# Side-chain changes in a minibinder against a bacterial cupin

Target, a bacterial cupin type-2 domain-containing protein: MAQDRFVVRSGEAEQDSTRFSHPWNPRSELYGTRLSSLVGFSRVGVSRVRVPPGKESFAYHSHYREEEWIYVLSGRGVAEIGDEEVEVGAGDFLGFAAPQVAHHLRNPSDAEDLVYLVGGEALDVDVADFPRLGKRMVRHGQEVEIYDVSDAKEFGPLDG

Starting design, a 63-residue minibinder: RKYANQLDFLYGPGPSFYEVIKQRADDPAGVERSVRQLAAFYGDEAKAREIVEEVVEEIRARR

Computed backbone of the complex, before any changes:
Amino acid sequence: MAQDRFVVRSGEAEQDSTRFSHPWNPRSELYGTRLSSLVGFSRVGVSRVRVPPGKESFAYHSHYREEEWIYVLSGRGVAEIGDEEVEVGAGDFLGFAAPQVAHHLRNPSDAEDLVYLVGGEALDVDVADFPRLGKRMVRHGQEVEIYDVSDAKEFGPLDG
Amino acid sequence: RKYANQLDFLYGPGPSFYEVIKQRADDPAGVERSVRQLAAFYGDEAKAREIVEEVVEEIRARR
């Protein structure tokens, strides 16, 4: 398949936003456009995202394999990284090397949008943890499975 | 693409659940698997079915 589109103009990127809310976080609300899909990427995702005042981007999580980055275009954010909070603003870069420290981005402003690019790998196998929820997501091929981490057992003899 | 961007953020910035549905669009068992996967995530099978079926319809209409 030959690529036939290389450029997404800012007008389209800003007008092609669709609302997303992570179902495990009621404060999650963003409007985003996956720019990578418009130019045909399959191994890397890149999106322009807008988080309205007082809202959150996603959920507090970490990936074992898929590295992730954020570049802030405008506004202010609070990045939860492990147990710490770090303020970020326009021009700042956040990178989460695998295996990731758990993280989440929030818009603390009463009045301004938080706008950023976010990107990440699309690997054939990955594990994502949601530590505050005790959930583990395993994605392999076309399958996605959600586990309660509390059901995990240490490697050892099976009973029976 | 009514739900495409919504589904594309579900697994984070890299992977695309829309692409998974697209690859399964001609496989009824695969479509049902996509409904179950989305329902497990949202906790609402009826909503998940609506979303997946609309995506499948969009994909077929573009052929």
């Amino acid at each position: 398949m030959a690529q036939d589109r290389f450029v997404v103009r800012s007008g389209e990127a800003e007008q092609d936003s669709t609302r997303f809310s992570h179902p495990w976080n009621p404060r999650s609300e963003l409007y985003g456009t996956r720019l990578s899909s418009l130019v045909g990427f399959s191994r890397v995702g890149v999106s322009r995202v807008r988080v309205p005042p007082g809202k959150e981007s996603f959920a507090y999580h970490s990936h074992y394999r898929e590295e992730e980055w954020i570049y802030v275009l405008s506004g202010r954010g609070v990045a939860e990284i492990g147990d710490e909070e770090v303020e970020v603003g326009a021009g700042d870069f956040l990178g989460f090397a695998a295996p990731q420290v758990a993280h989440h981005l929030r818009n603390p402003s009463d009045a301004e949008d938080l706008v950023y690019l976010v990107g990440g790998e699309a690997l054939d196998v990955d594990v994502a943890d949601f530590p505050r929820l005790g959930k583990r997501m395993v994605r392999h091929g076309q399958e996605v499975e959600i586990y309660d981490v509390s059901d995990a057992k240490e490697f050892g003899p099976l009973d029976g | 693409r009514k739900y495409a961007n919504q589904l594309d953020f579900l697994y984070g910035p890299g992977p695309s659940f829309y692409e998974v549905i697209k690859q399964r669009a001609d496989d009824p068992a695969g479509v049902e698997r996509s409904v179950r996967q989305l329902a497990a995530f949202y906790g609402d099978e009826a909503k998940a079915r609506e979303i997946v079926e609309e995506v499948v319809e969009e994909i077929r209409a573009r052929r």

The site consists mostly of strands and the loops between them. The binder's first helix lies against target T18, F20 and P23, near a largely nonpolar surface that includes L30 and V49. The following binder loop passes target R34 and reaches V118–G120, R139 and V144. The second and third helices meet target Q142 and E143, and the third also touches H22–W24 and M137.

All structures and binding changes here are computed, and none has been confirmed by measurement. Each mutant is made from, and compared with, the best design so far, called the working design.

## 1. N5T

The predicted binding outlook for N5T is strongly positive. In the first helix, asparagine touches and hydrogen-bonds to target T18 alone. Threonine keeps that partner, adds hydrogen bonds involving its own backbone and those of target T18 and G32, and packs against R19 and G32. Its short side chain, with a hydroxyl beside a methyl, probably suits a close approach to these strands. N5T enters the working design.

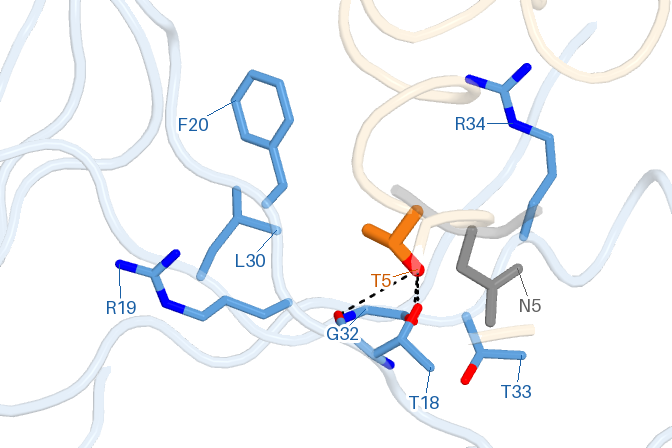
N5T near target T18, R19 and G32, with the old side chain gray, the new one orange and target residues blue. Each close-up shows one of several predicted models, with close polar atoms joined by dashes; the description keeps to bonds found in a majority of the models.

## 2. V20L

Set against the working design, the V20L mutant is predicted to bind less well. Both side chains rest on target Q142 from the second helix, so leucine gains no new partner. Meanwhile, target E143 loses its salt bridge to binder R24 and its hydrogen bond to Q37. The extra bulk may displace these neighbors, and valine stays.

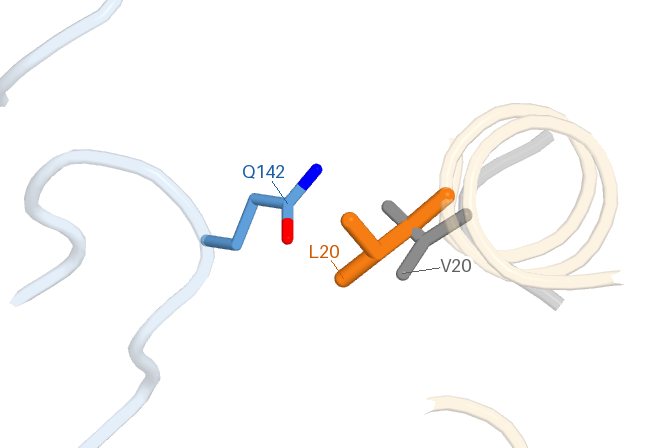
V20L beside target Q142.

## 3. S16Q

The computed verdict on S16Q is severely detrimental. This loop serine only grazes target R34, yet with glutamine the binder cannot be placed reliably. Contacts do not explain the result, though a small residue may be needed to shape the loop. S16 is retained.

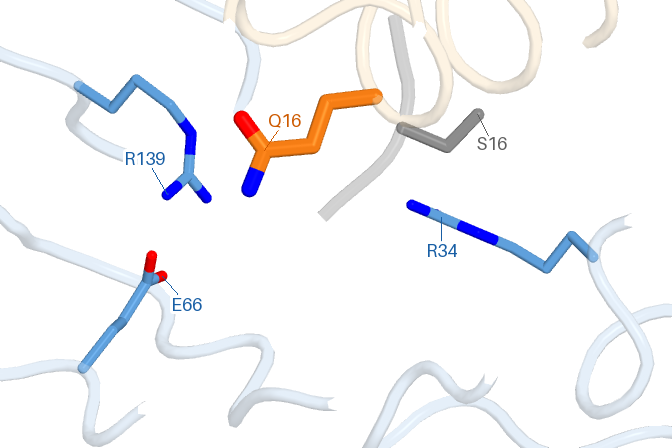
S16Q overlaid on the working design's pose, near target R34, E66 and R139.

## 4. Y11F

For the Y11F mutant, we'd expect stronger binding than the working design's. Either ring packs from the binder loop against target M137, R139 and V144. The change removes only a hydroxyl, which makes no hydrogen bond to the target. Plausibly, phenylalanine keeps the packing without the cost of stripping water from an unpaired polar group. The working design becomes N5T/Y11F.

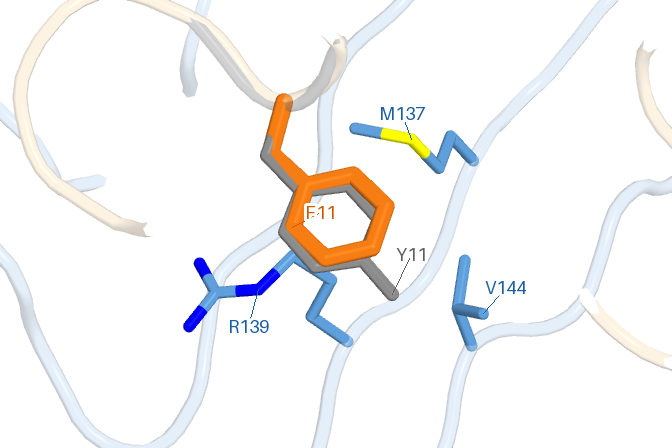
Y11F against target M137, R139 and V144.

## 5. Q6E

Predicted affinity falls sharply with Q6E. In the first helix, glutamine lies against target F20 and hydrogen-bonds to the backbone of S21. Glutamate loses that bond and merely brushes R19 and F20. Although similar in shape, it cannot donate a hydrogen bond as an amide does, and its charge is probably unwelcome beside the aromatic ring. Q6 stays.

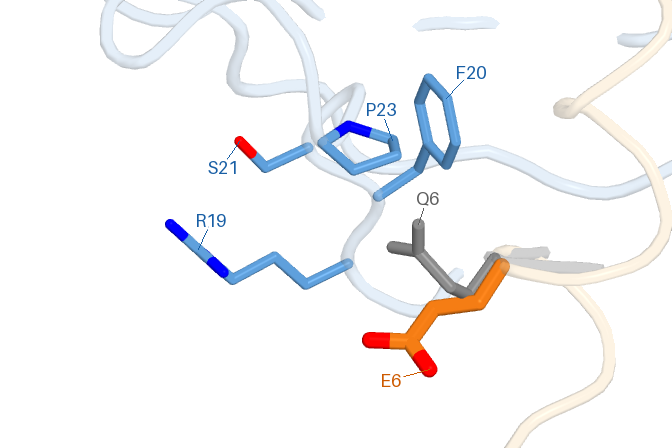
Q6E near target R19, F20 and S21.

## 6. F9T

F9T has a strongly negative binding outlook in the model. Phenylalanine reaches from the first helix to target F20, L30, S47, V49 and V118, whereas threonine touches F20 and F58. Binder T5 also loses part of its hydrogen bonding to T18. A short, polar side chain is probably a poor match for this greasy surface, and branching next to the backbone may strain the helix here. The change is dropped.

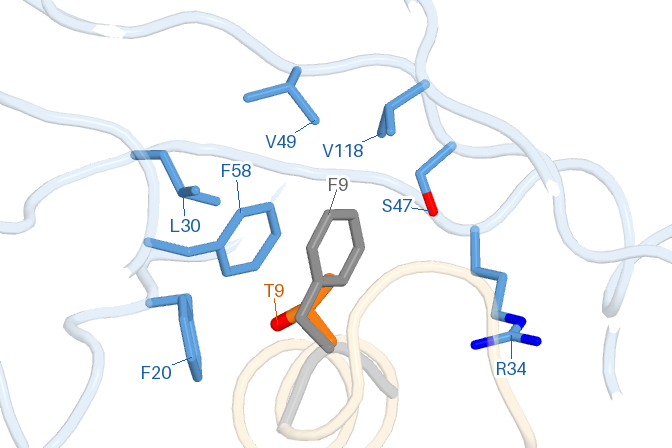
F9T among target F20, L30, S47, V49, F58 and V118.

## 7. P13L

Compared with the working design, the P13L mutant comes out far inferior in predicted binding. The loop proline fits against target E68 and V118–G120, while its backbone hydrogen-bonds to R34. Leucine still covers V118–G120 and reaches G45, but loses E68 and the bond to R34. Proline's ring restricts the backbone, which likely holds the loop in a shape that nonpolar bulk alone cannot maintain. P13 is kept.

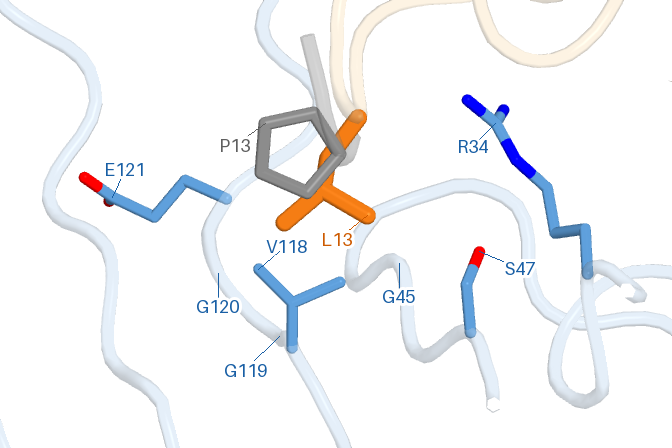
P13L near target R34, G45 and V118–G120.

## 8. R1A

R1A is computed to be inconsequential for binding. The binder's N-terminal arginine makes only glancing contact with target T18 and L38, and alanine just skims T18. Removing a long, charged side chain seems to matter little at this edge of the interface. The working design keeps R1.

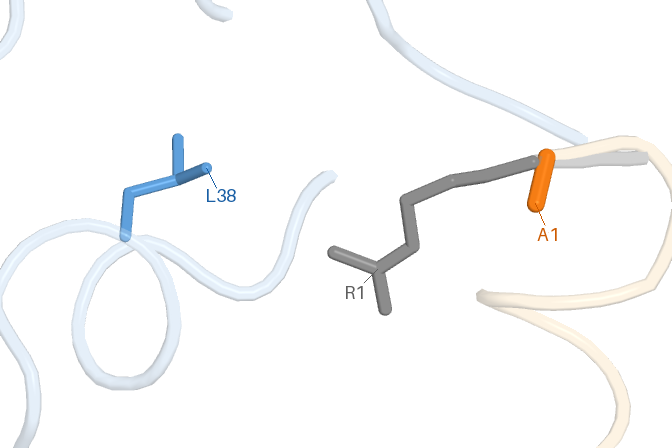
R1A near target L38.

## 9. F11D

We'd expect the F11D mutant to bind much more weakly than the working design. Phenylalanine covers target M137, R139 and V144, but aspartate leaves the complex without a dependable pose. An acid might seem a natural partner for R139. However, much of an arginine side chain is hydrocarbon, and with methionine and valine alongside, this patch appears to favor a nonpolar partner. F11 remains.

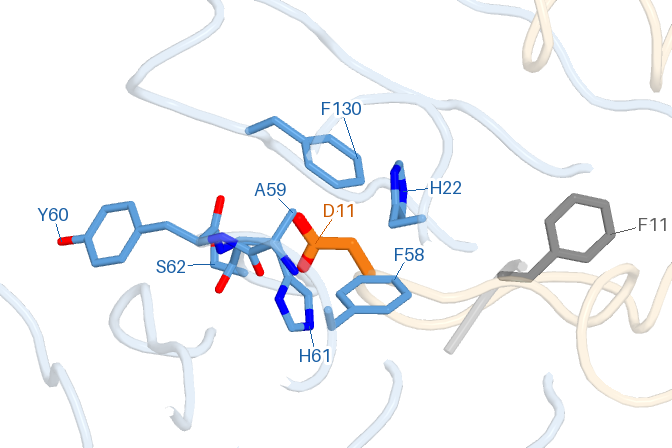
F11D overlaid on the working design's pose, with target H22, F58–S62 and F130 drawn.

## 10. T5K

With T5K, modelled affinity drops steeply. Threonine's hydrogen bonds to target T18 and G32 disappear, leaving lysine simply leaning on T18. Binder Q6 also loses its bond to target S21, and a new salt bridge between binder D8 and target R34 does not compensate. Lysine's polar tip is probably too far from its backbone to reproduce threonine's close fit. T5 stays.

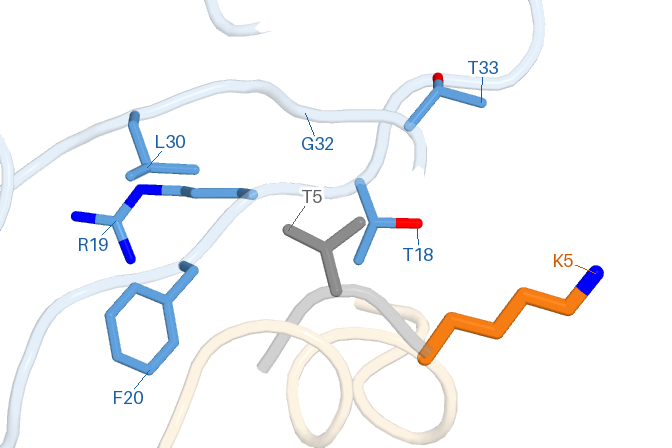
T5K near target T18, R19 and G32.

## 11. D8K

The computed outlook for D8K binding is very poor. Aspartate, in the first helix, packs against target R34 and hydrogen-bonds to it through the backbone. The lysine mutant has no trustworthy placement, so its contacts cannot be read. Repulsion between lysine and arginine is a reasonable explanation, and the change is discarded.

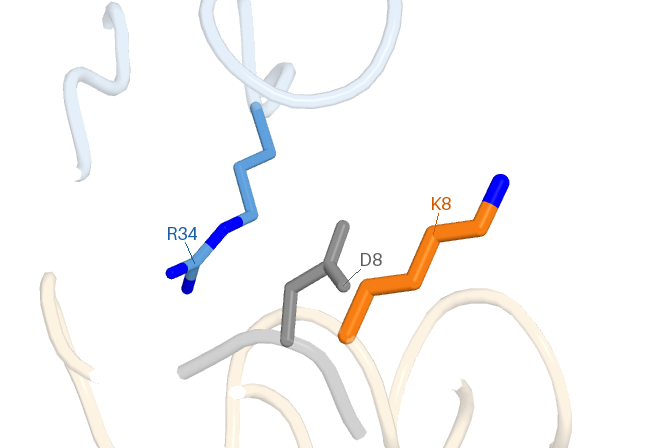
D8K beside target R34.

## 12. D8Q

Next to the working design, the D8Q mutant is predicted to be the weaker binder. Glutamine preserves both the packing and the backbone bond to target R34, although binder T5 loses a bond to the T18 backbone and F9 loses V118. Position 8 now suggests an order: negative is best, neutral is worse and positive is much worse. That fits an attraction to R34, though side-chain length may also contribute. D8 stays.

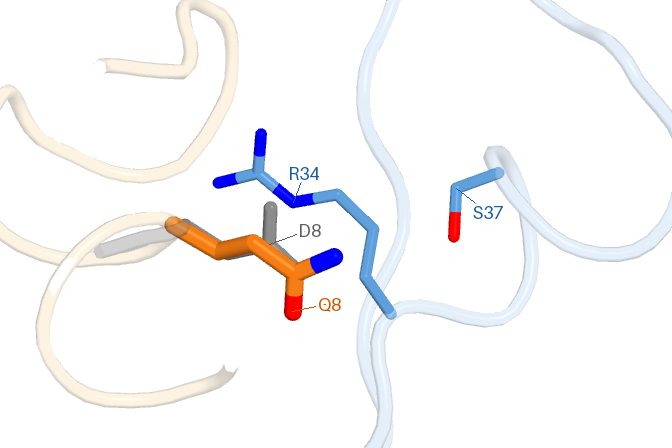
D8Q near target R34 and S37.

## 13. L10E

The model judges L10E highly detrimental to binding. Leucine, at the end of the first helix, rests on target P23; with glutamate, no convincing arrangement of the complex emerges. A proline ring offers a nonpolar surface and nothing to balance a charge, which may explain the loss. L10 is retained.

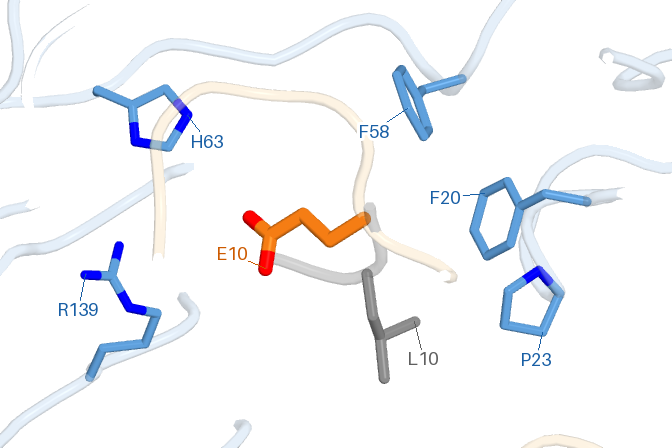
L10E with target F20, P23, F58, H63 and R139.

## 14. P15R

For P15R, expected binding is far weaker than the working design's. This loop proline touches target E66, A122 and R139, and its backbone hydrogen-bonds to R34. Arginine keeps only the R139 contact, and binder D8 loses its own bond to R34. The change probably both loosens the loop and brings positive charge too near the target's arginines, and this mutant cannot separate the two effects. P15 stays.

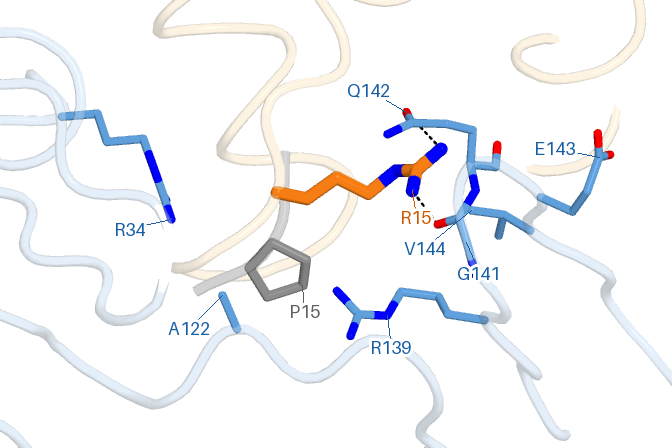
P15R near target R34, A122 and R139.

## 15. F11N

Predicted affinity decreases greatly with F11N. Where phenylalanine packs on target M137, R139 and V144, asparagine scarcely reaches the first two and misses V144. Binder P15 also loses its hold on R34 and E66. Asparagine is neutral, so charge alone is unlikely to explain the F11D result; both suggest a need for a large nonpolar surface. F11 is kept.

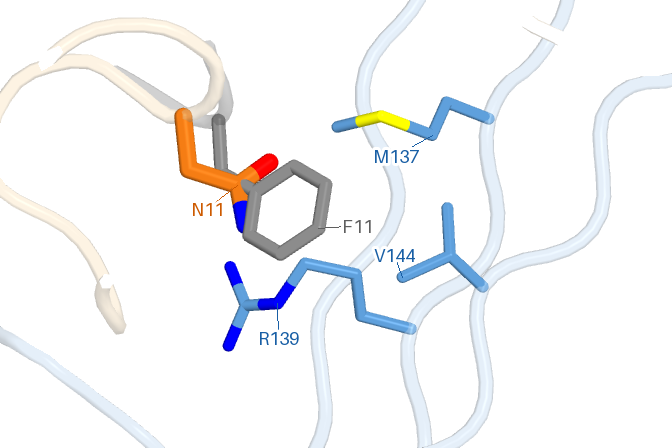
F11N against target M137, R139 and V144.

## 16. F9L

The modelled binding outlook for F9L is positive. Leucine keeps target F20 but gives up phenylalanine's contacts with L30, S47, V49 and V118, and the backbones of binder G12 and P15 lose their bonds to R34. The contacts therefore do not explain the gain. Threonine also lost most of this packing and fared much worse, so the difference may lie in leucine being nonpolar and well suited to a helix. The working design becomes N5T/F9L/Y11F.

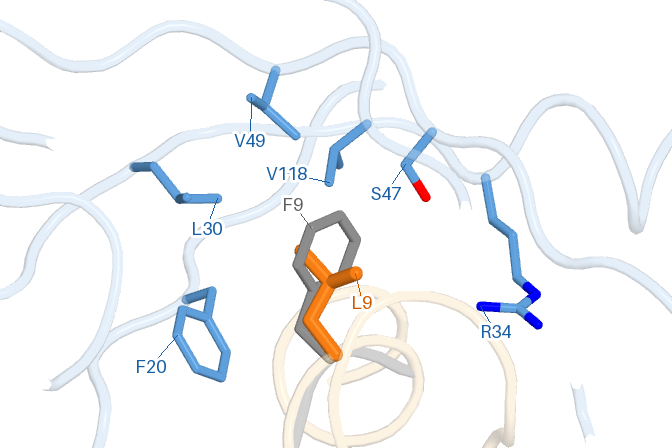
F9L among target F20, L30, S47, V49 and V118.

## 17. V20I

Set against the working design, the V20I mutant is predicted to be inferior. Isoleucine touches target Q142, just as valine does. Binder G12 regains its bond to R34, but Q37 loses its hydrogen bond to E143 and its packing on V144. Both larger residues tried at position 20 break that Q37 bond, which suggests little room to spare. Valine stays.

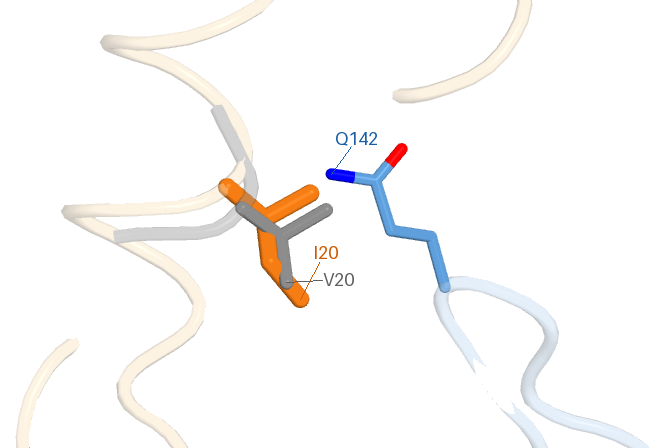
V20I beside target Q142.

## The final design

The best design overall is N5T/F9L/Y11F. It is predicted to bind far better than the starting design, and its interface is modelled with confidence.

Final sequence: RKYATQLDLLFGPGPSFYEVIKQRADDPAGVERSVRQLAAFYGDEAKAREIVEEVVEEIRARR

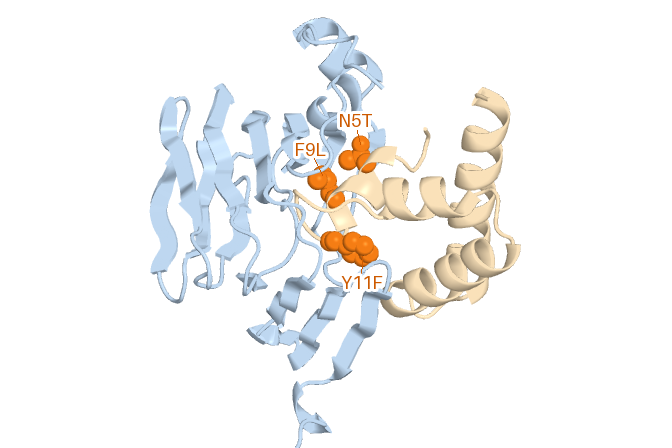
The final complex, with the target pale blue, the binder pale orange and the side chains that differ from the start as orange spheres.

## What this target wants from a binder

The predictions favor a first helix that pairs close hydrogen bonding with nonpolar packing. On the binder, that means threonine at 5 against target T18 and G32, glutamine at 6 for the S21 backbone, and aspartate at 8 beside R34. Leucines at 9 and 10 cover target F20 and P23.

In the binder loop, the predictions favor phenylalanine at 11 against target M137, R139 and V144, prolines at 13 and 15, and the small serine at 16. Valine at 20 is preferred to its larger relatives beside target Q142, while position 1 tolerates alanine. Binder Q23, R24, R33 and Q37 make polar contacts with target Q142 and E143, and F41 packs around P23 and W24, but these positions remain untested.

The changes to avoid, by these predictions, are positive charge near target R34 and R139, lysine at binder position 5, acids at 6 and 10, small polar residues at 9 and 11, replacement of the loop prolines, and added bulk at 16 or 20.